Student: The target is an archaeal DUF424 domain-containing protein, and the site spans helices, loops and a little strand. The binder is a nanobody.

Target: MYAKKHVKTIDDGSKRSVLALCDATVLGKVLEEGKVFLDLKTNAGFYNGTLVKPLQAQTMLEEALVDAHCSINAVGEKSVSCLAKALPSFKPEKTKSVQGVPHAHVYRV

Starting nanobody: QLQLVESGGGLVQAGGSMRLSCAASRNILDYVMGWHRQAPGKQRELVAKIVNSYPVYADSVKGRFTISRDNTKNTVYLQMNSLKVEDTAVYYCAAEAILYPGTYWGQGTQVTVSS

Predicted complex (target, then binder):
């Protein structure tokens, strides 16, 4: 899996972050089903961070979840499974899929 | 609604130890559980928070305090060791929802550290 953390300072001086987690096997693909697009080719730069093992990914997800200003974007079977381990109430079977590839977002609003 | 009830506060001598408990009215799996404190005349500050087994501590309590949770009892603990007079405060349990906006607070428990 690839993991990449993004940090942005917004207009009021506070920080917002996103942890992007993506299965290595789906990076660089454009997934489409009906009107739904998951463009991992044009947006590869959002996901193409550090290669991590499942336990490392789970720790990074837990760190992100403890931060109320850190959102999570996870794509792929392995990535979504790691999210479910870090957030036990999250059910992988309730995620949306595009061409059999699951994806999940945890928004911090 | 999620209700939080703190217990375990009281008077303790400096250098002593104390354990706070926070009982939740239902399971805590979807929450960042935490402890905050407010000393007289000061703003409420974060002490510790936890998701699963991943804790975060304020710098002032690192190495002295330990946050933990027991999901089977819907309870969060704060083990406070090597207590200092400056740890004197009302301690509040907090539950921050992960999937939706919202924070729930307990009524607080007084901790007084005497020299």
């Amino acid at each position: 899996m690839y993991a990449k953390k993004h940090v942005k300072t917004i207009d009021d001086g506070s920080k917002r972050s996103v942890l992007a987690l993506c299965d290595a096997t789906v990076l660089g693909k454009v997934l489409e089903e009906g009107k739904v697009f998951l463009d991992l080719k044009t947006n590869a730069g959002f996901y193409n961070g550090t290669l991590v093992k499942p336990l490392q990914a789970q720790t990074m997800l837990e760190e992100a979840l403890v931060d109320a200003h850190c959102s999570i974007n996870a794509v792929g079977e392995k990535s979504v499974s790691c999210l479910a381990k870090a957030l036990p109430s999250f059910k992988p079977e309730k995620t949306k899929s595009v061409q059999g590839v699951p994806h999940a977002h945890v928004y911090r609003v | 609604q999620l209700q939080l009830v703190e217990s375990g506060g009281g008077l303790v001598q400096a250098g002593g130890s104390m354990r706070l408990s926070c009982a939740a009215s239902r399971n805590i799996l979807d929450y960042v559980m935490g402890w905050h404190r407010q000393a007289p005349g000061k703003q409420r500050e974060l002490v510790a928070k936890i998701v699963n087994s991943y804790p975060v501590y304020a710098d002032s309590v690192k190495g002295r305090f330990t946050i933990s949770r027991d999901n089977t009892k819907n309870t969060v603990y704060l083990q406070m060791n090597s207590l200092k007079v400056e740890d004197t405060a009302v301690y509040y349990c907090a539950a921050e929802a992960i999937l939706y906006p919202g924070t729930y607070w307990g009524q607080g428990t007084q901790v007084t550290v005497s020299s």

Tutor: Numbering runs sequentially along each chain, without an antibody scheme. All structures and outcomes here are a model's predictions, plausible but unconfirmed by experiment. Each round alters the best design so far, the template. The starting nanobody has no reliable placement on the target.

Student: What does N52S, in CDR2, do?

Tutor: It ranks worse and is dropped. Neither version docks convincingly, so contacts cannot say why.

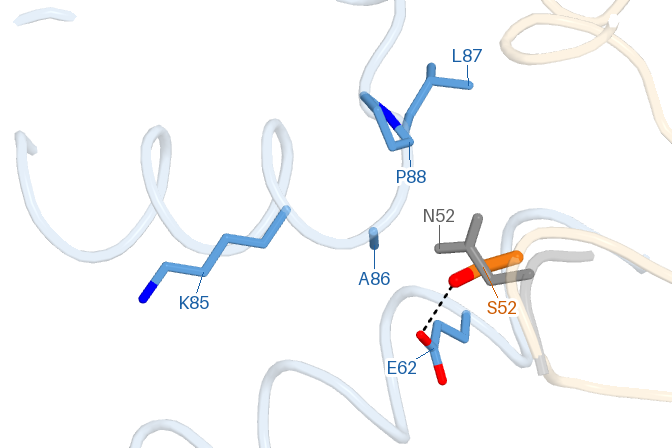
N52S near target E62 and A86, with the old side chain gray, the new one orange and target residues blue. Each close-up shows one of several predicted models, with close polar atoms joined by dashes; the discussion ignores those that don't recur across predictions.

Student: And V32I in CDR1 with N52L?

Tutor: The pair is expected to hurt, so the template stays. Placement remains uncertain, and neither replacement can be blamed alone.

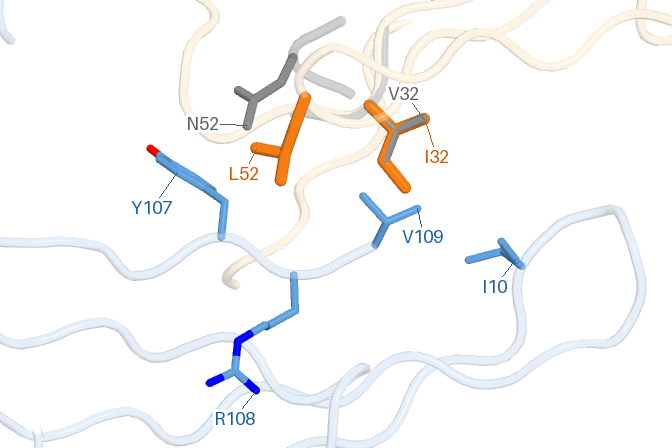
V32I and N52L near target I10, Y107 and R108, with the old binder laid onto the new pose.

Student: What about P101K, in CDR3?

Tutor: It ranks better and becomes the template. The nanobody now has a defined placement, with K101 against target V109. Removing proline may free the loop, or lysine's long chain may supply a useful contact.

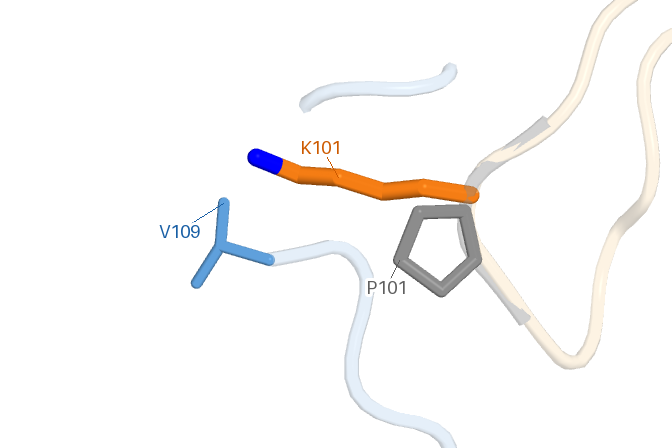
P101K beside target V109.

Student: How does V32W fare?

Tutor: Predicted affinity is far lower. Binder V32 rests against target V66, whereas the tryptophan variant cannot be placed reliably. This hydrophobic contact probably lacks room for a double ring.

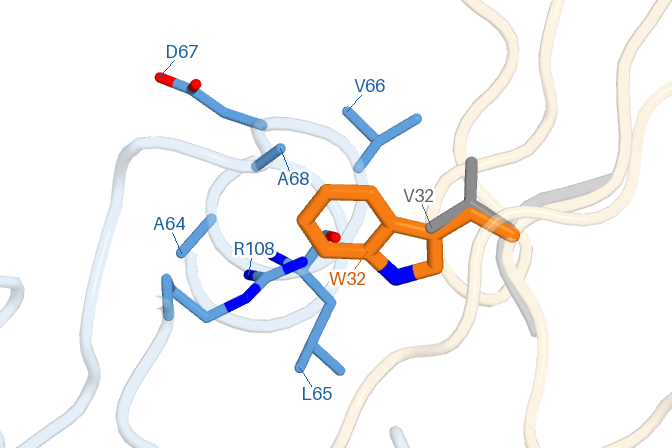
V32W laid onto the template's pose, near target L65, V66 and D67.

Student: And D30L, in CDR1?

Tutor: It is predicted to be very harmful. Binder D30 hydrogen-bonds to target S89. Leucine's side chain cannot, which may be why docking becomes uncertain.

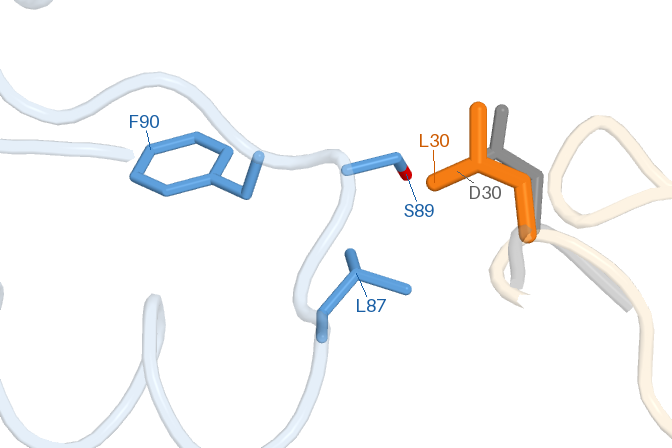
D30L laid onto the template's pose, near target L87, S89 and F90.

Student: What comes of I50F with N52S, both in CDR2?

Tutor: They rank far worse. In the template, I50 only grazes target V66, while N52 hydrogen-bonds to target E62 and the backbone of A86. The variant has no settled position, perhaps through phenylalanine's bulk, serine's shorter reach, or both.

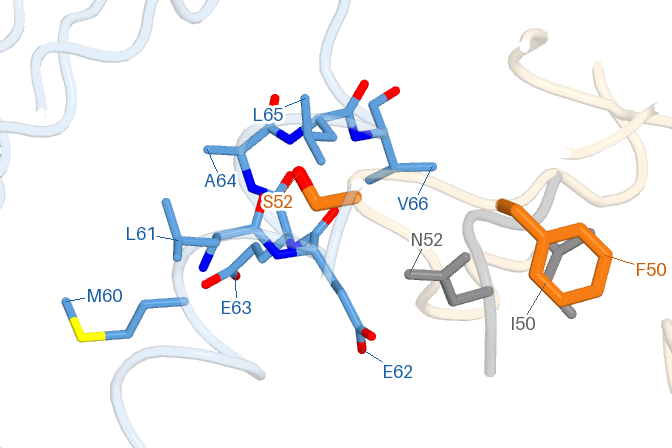
I50F and N52S laid onto the template's pose, near target E62, L65 and V66.

Student: What about I98N, in CDR3?

Tutor: The modelled interaction gets much weaker. Binder I98 lies against target L87, and with asparagine the placement is doubtful. A polar amide likely makes a poor partner for that leucine.

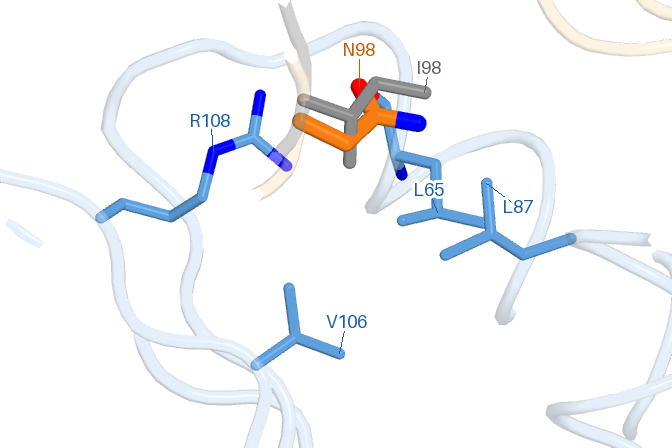
I98N near target L65, L87 and V106.

Student: And Y100P, in the same loop?

Tutor: It ranks worse, so the template still carries only P101K. Binder Y100 has no consistent target contact to lose, yet docking becomes unreliable. Proline may distort the loop.

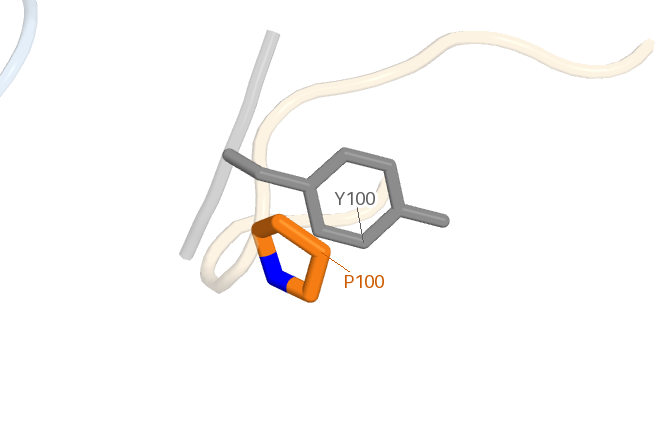
Y100P, with no target residue close enough to draw.

Student: What happens with N52R and Y100E together?

Tutor: Predicted affinity is higher, and both are kept. Binder R52 still touches target E62, though without asparagine's hydrogen bonds to E62 and A86. Meanwhile binder S53 gains a hydrogen bond to target E62, and binder L99 meets target S89 and F90. Position 100 still has no steady partner. The loops may settle differently, but this round cannot divide the credit.

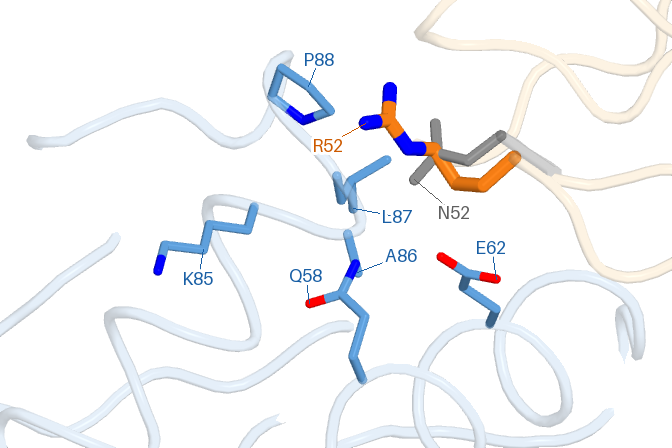
N52R near target E62, K85 and A86.

Student: How about D30M?

Tutor: It is expected to hurt badly. Binder D30 touches and hydrogen-bonds to target S89, and methionine leaves no dependable docking. As with leucine, a nonpolar chain seems unable to stand in for aspartate.

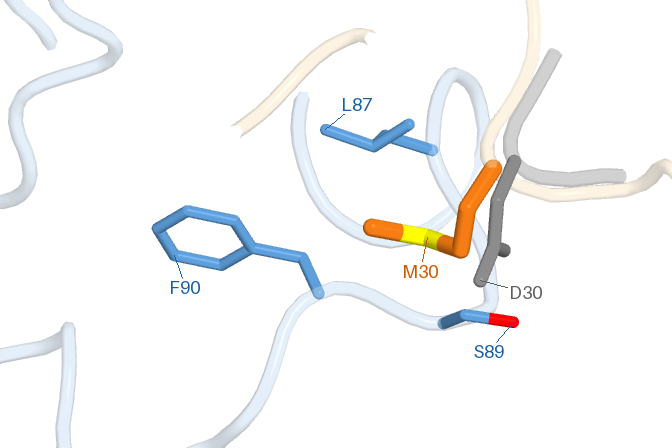
D30M near target L87, S89 and F90.

Student: What does R52N do, with E100 left in place?

Tutor: The modelled interaction gets weaker, so R52 stays. Asparagine regains its hydrogen bonds to target E62 and A86, and binder V51 now touches E62, but binder S53 loses its bond there. Arginine itself therefore contributes, possibly by positioning its neighbour.

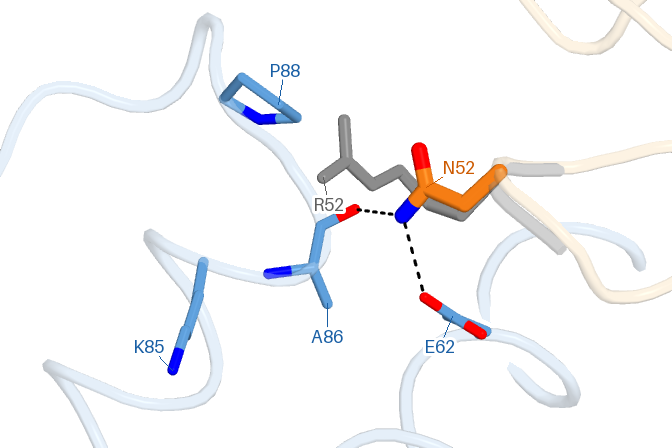
R52N near target E62, K85 and A86.

Student: And V51Y, in CDR2?

Tutor: It ranks far better and joins the template. Valine touches target L65 and V66. Tyrosine keeps both contacts, reaches target E62 and hydrogen-bonds to the backbone of target A86. The backbone of binder S53 also bonds to E62, and binder I98 meets L65. Tyrosine plausibly suits this spot because its ring covers the helix while its hydroxyl reaches a polar partner.

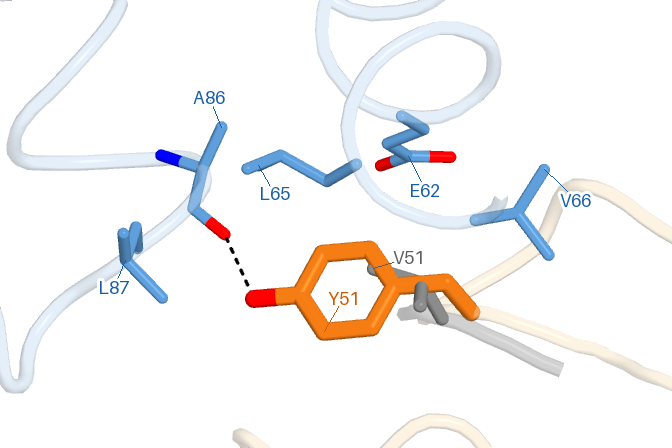
V51Y among target E62, L65, V66 and A86.

Student: With Y51 present, how does R52N fare?

Tutor: It is predicted to be harmful, and arginine remains. In this template R52 touches target E62 and hydrogen-bonds to the backbone of target A86. Asparagine bonds to E62, but loses that A86 bond, and binder S53 loses its backbone bond to E62. Again, a direct bond seems not to repay the losses nearby.

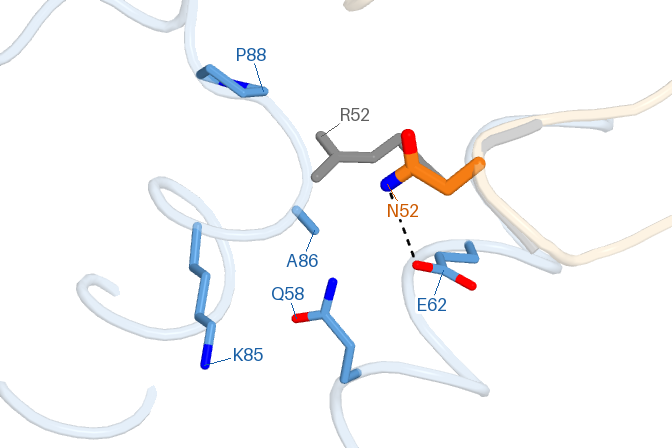
R52N near target Q58, E62 and A86.

Student: What about K49F, in CDR2?

Tutor: Predicted affinity is much lower. Binder K49 lies along target V66 and hydrogen-bonds to its backbone. Phenylalanine's rigid ring cannot donate that bond, which may explain why the variant has no clear placement.

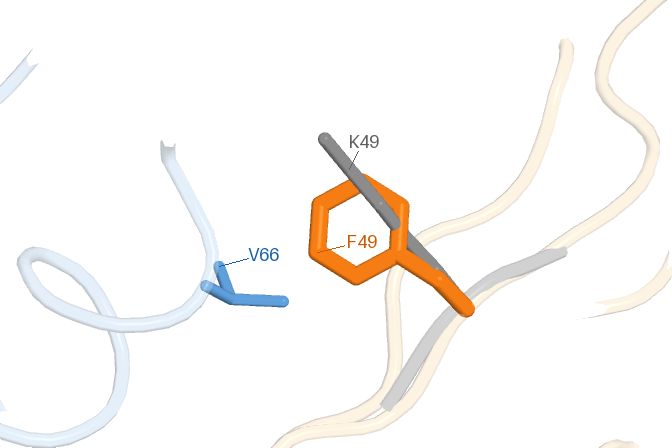
K49F laid onto the template's pose, beside target V66.

Student: And E96Y, in CDR3?

Tutor: It is predicted to be harmless, ranking about the same, and is not adopted. Binder E96 only brushes target A68, and tyrosine finds no lasting contact, so the position looks peripheral.

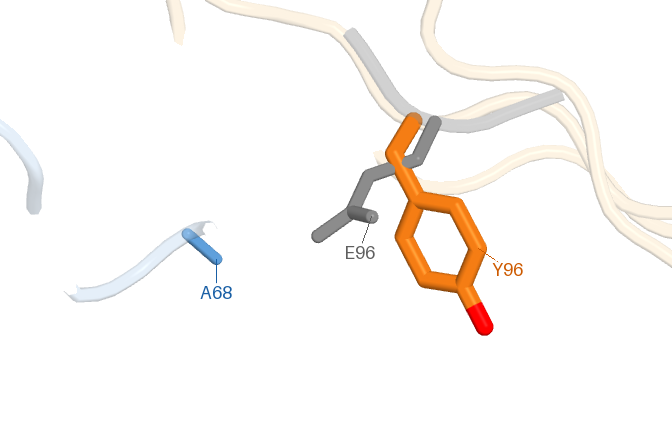
E96Y near target A68.

Student: What do Y51W and S53Y do together?

Tutor: They rank far worse. Docking becomes uncertain, putting in doubt Y51's contacts with target E62, L65, V66 and A86, and S53's bond to E62. Tryptophan lacks the hydroxyl, and both replacements add bulk, so either could be responsible.

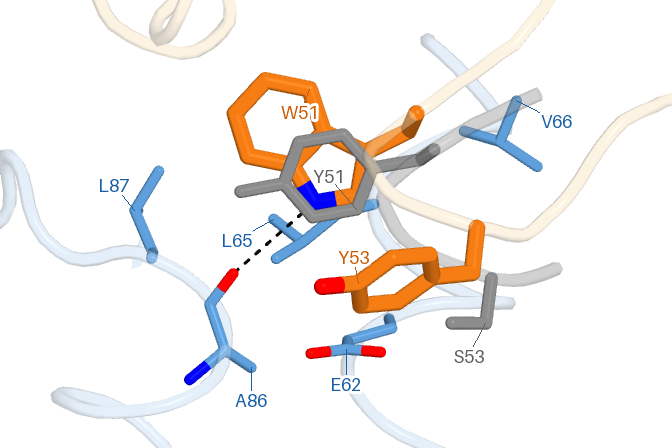
Y51W and S53Y near target E62, L65, V66 and A86.

Student: And S53G with Y54R, in CDR2?

Tutor: The modelled interaction gets far weaker, and the template stays. Glycine loses serine's backbone bond to target E62. Binder Y54 covers target T59, E62, E63 and V66 and hydrogen-bonds to E63. Arginine gains a salt bridge with E62 and a hydrogen bond to T59, but gives up V66 and the E63 bond. Losing the ring, loosening the loop, or both may outweigh the charge pairing.

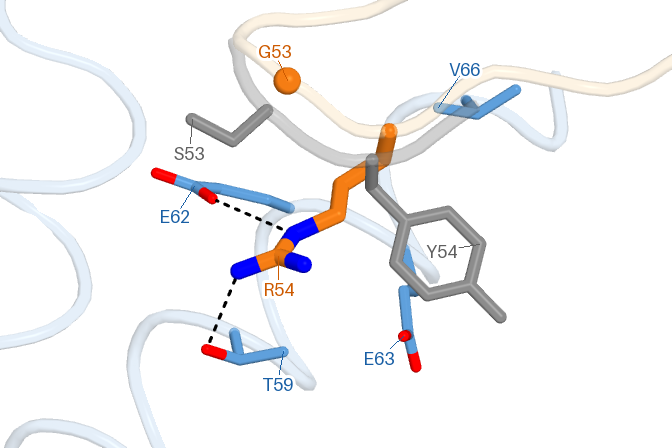
S53G and Y54R near target T59, E62, E63 and V66.

Student: Which design is best overall?

Tutor: The one carrying V51Y, N52R, Y100E and P101K, which ranks far better than the start and has a confidently predicted interface.

Its sequence: QLQLVESGGGLVQAGGSMRLSCAASRNILDYVMGWHRQAPGKQRELVAKIYRSYPVYADSVKGRFTISRDNTKNTVYLQMNSLKVEDTAVYYCAAEAILEKGTYWGQGTQVTVSS

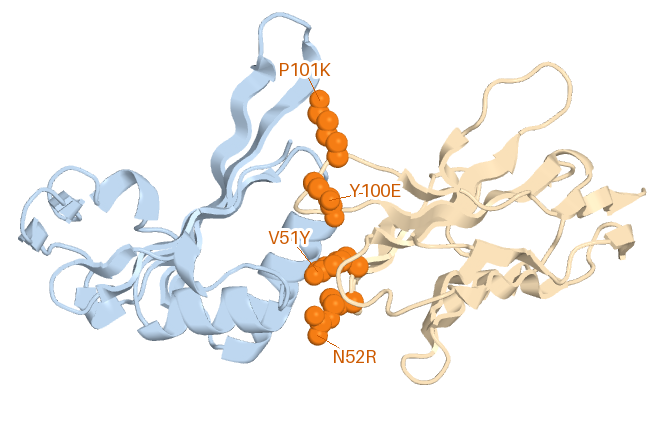
The final complex, with the target pale blue, the binder pale orange and side chains that differ from the start as orange spheres.

Student: So what does this target want from a binder?

Tutor: The predictions favor hydrophobic cover over target L65, V66 and L87, bordered by hydrogen bonds. In CDR2, that means tyrosine at 51 to span the helix and reach target A86, arginine at 52 beside target E62, and lysine at 49 for the backbone of target V66. Binder S53 and Y54 bond to the helix's glutamates and look worth keeping, though the evidence comes from paired replacements.

Elsewhere in the binder, they favor aspartate at 30 for target S89, compact valine at 32 for target V66, and lysine over proline at 101, beside target V109. Hydrophobic I98 and L99 cover target L87, though L99 is never varied. They disfavor nonpolar chains at 30, bulky rings at 32 or 49, a polar amide at 98 and proline at 100.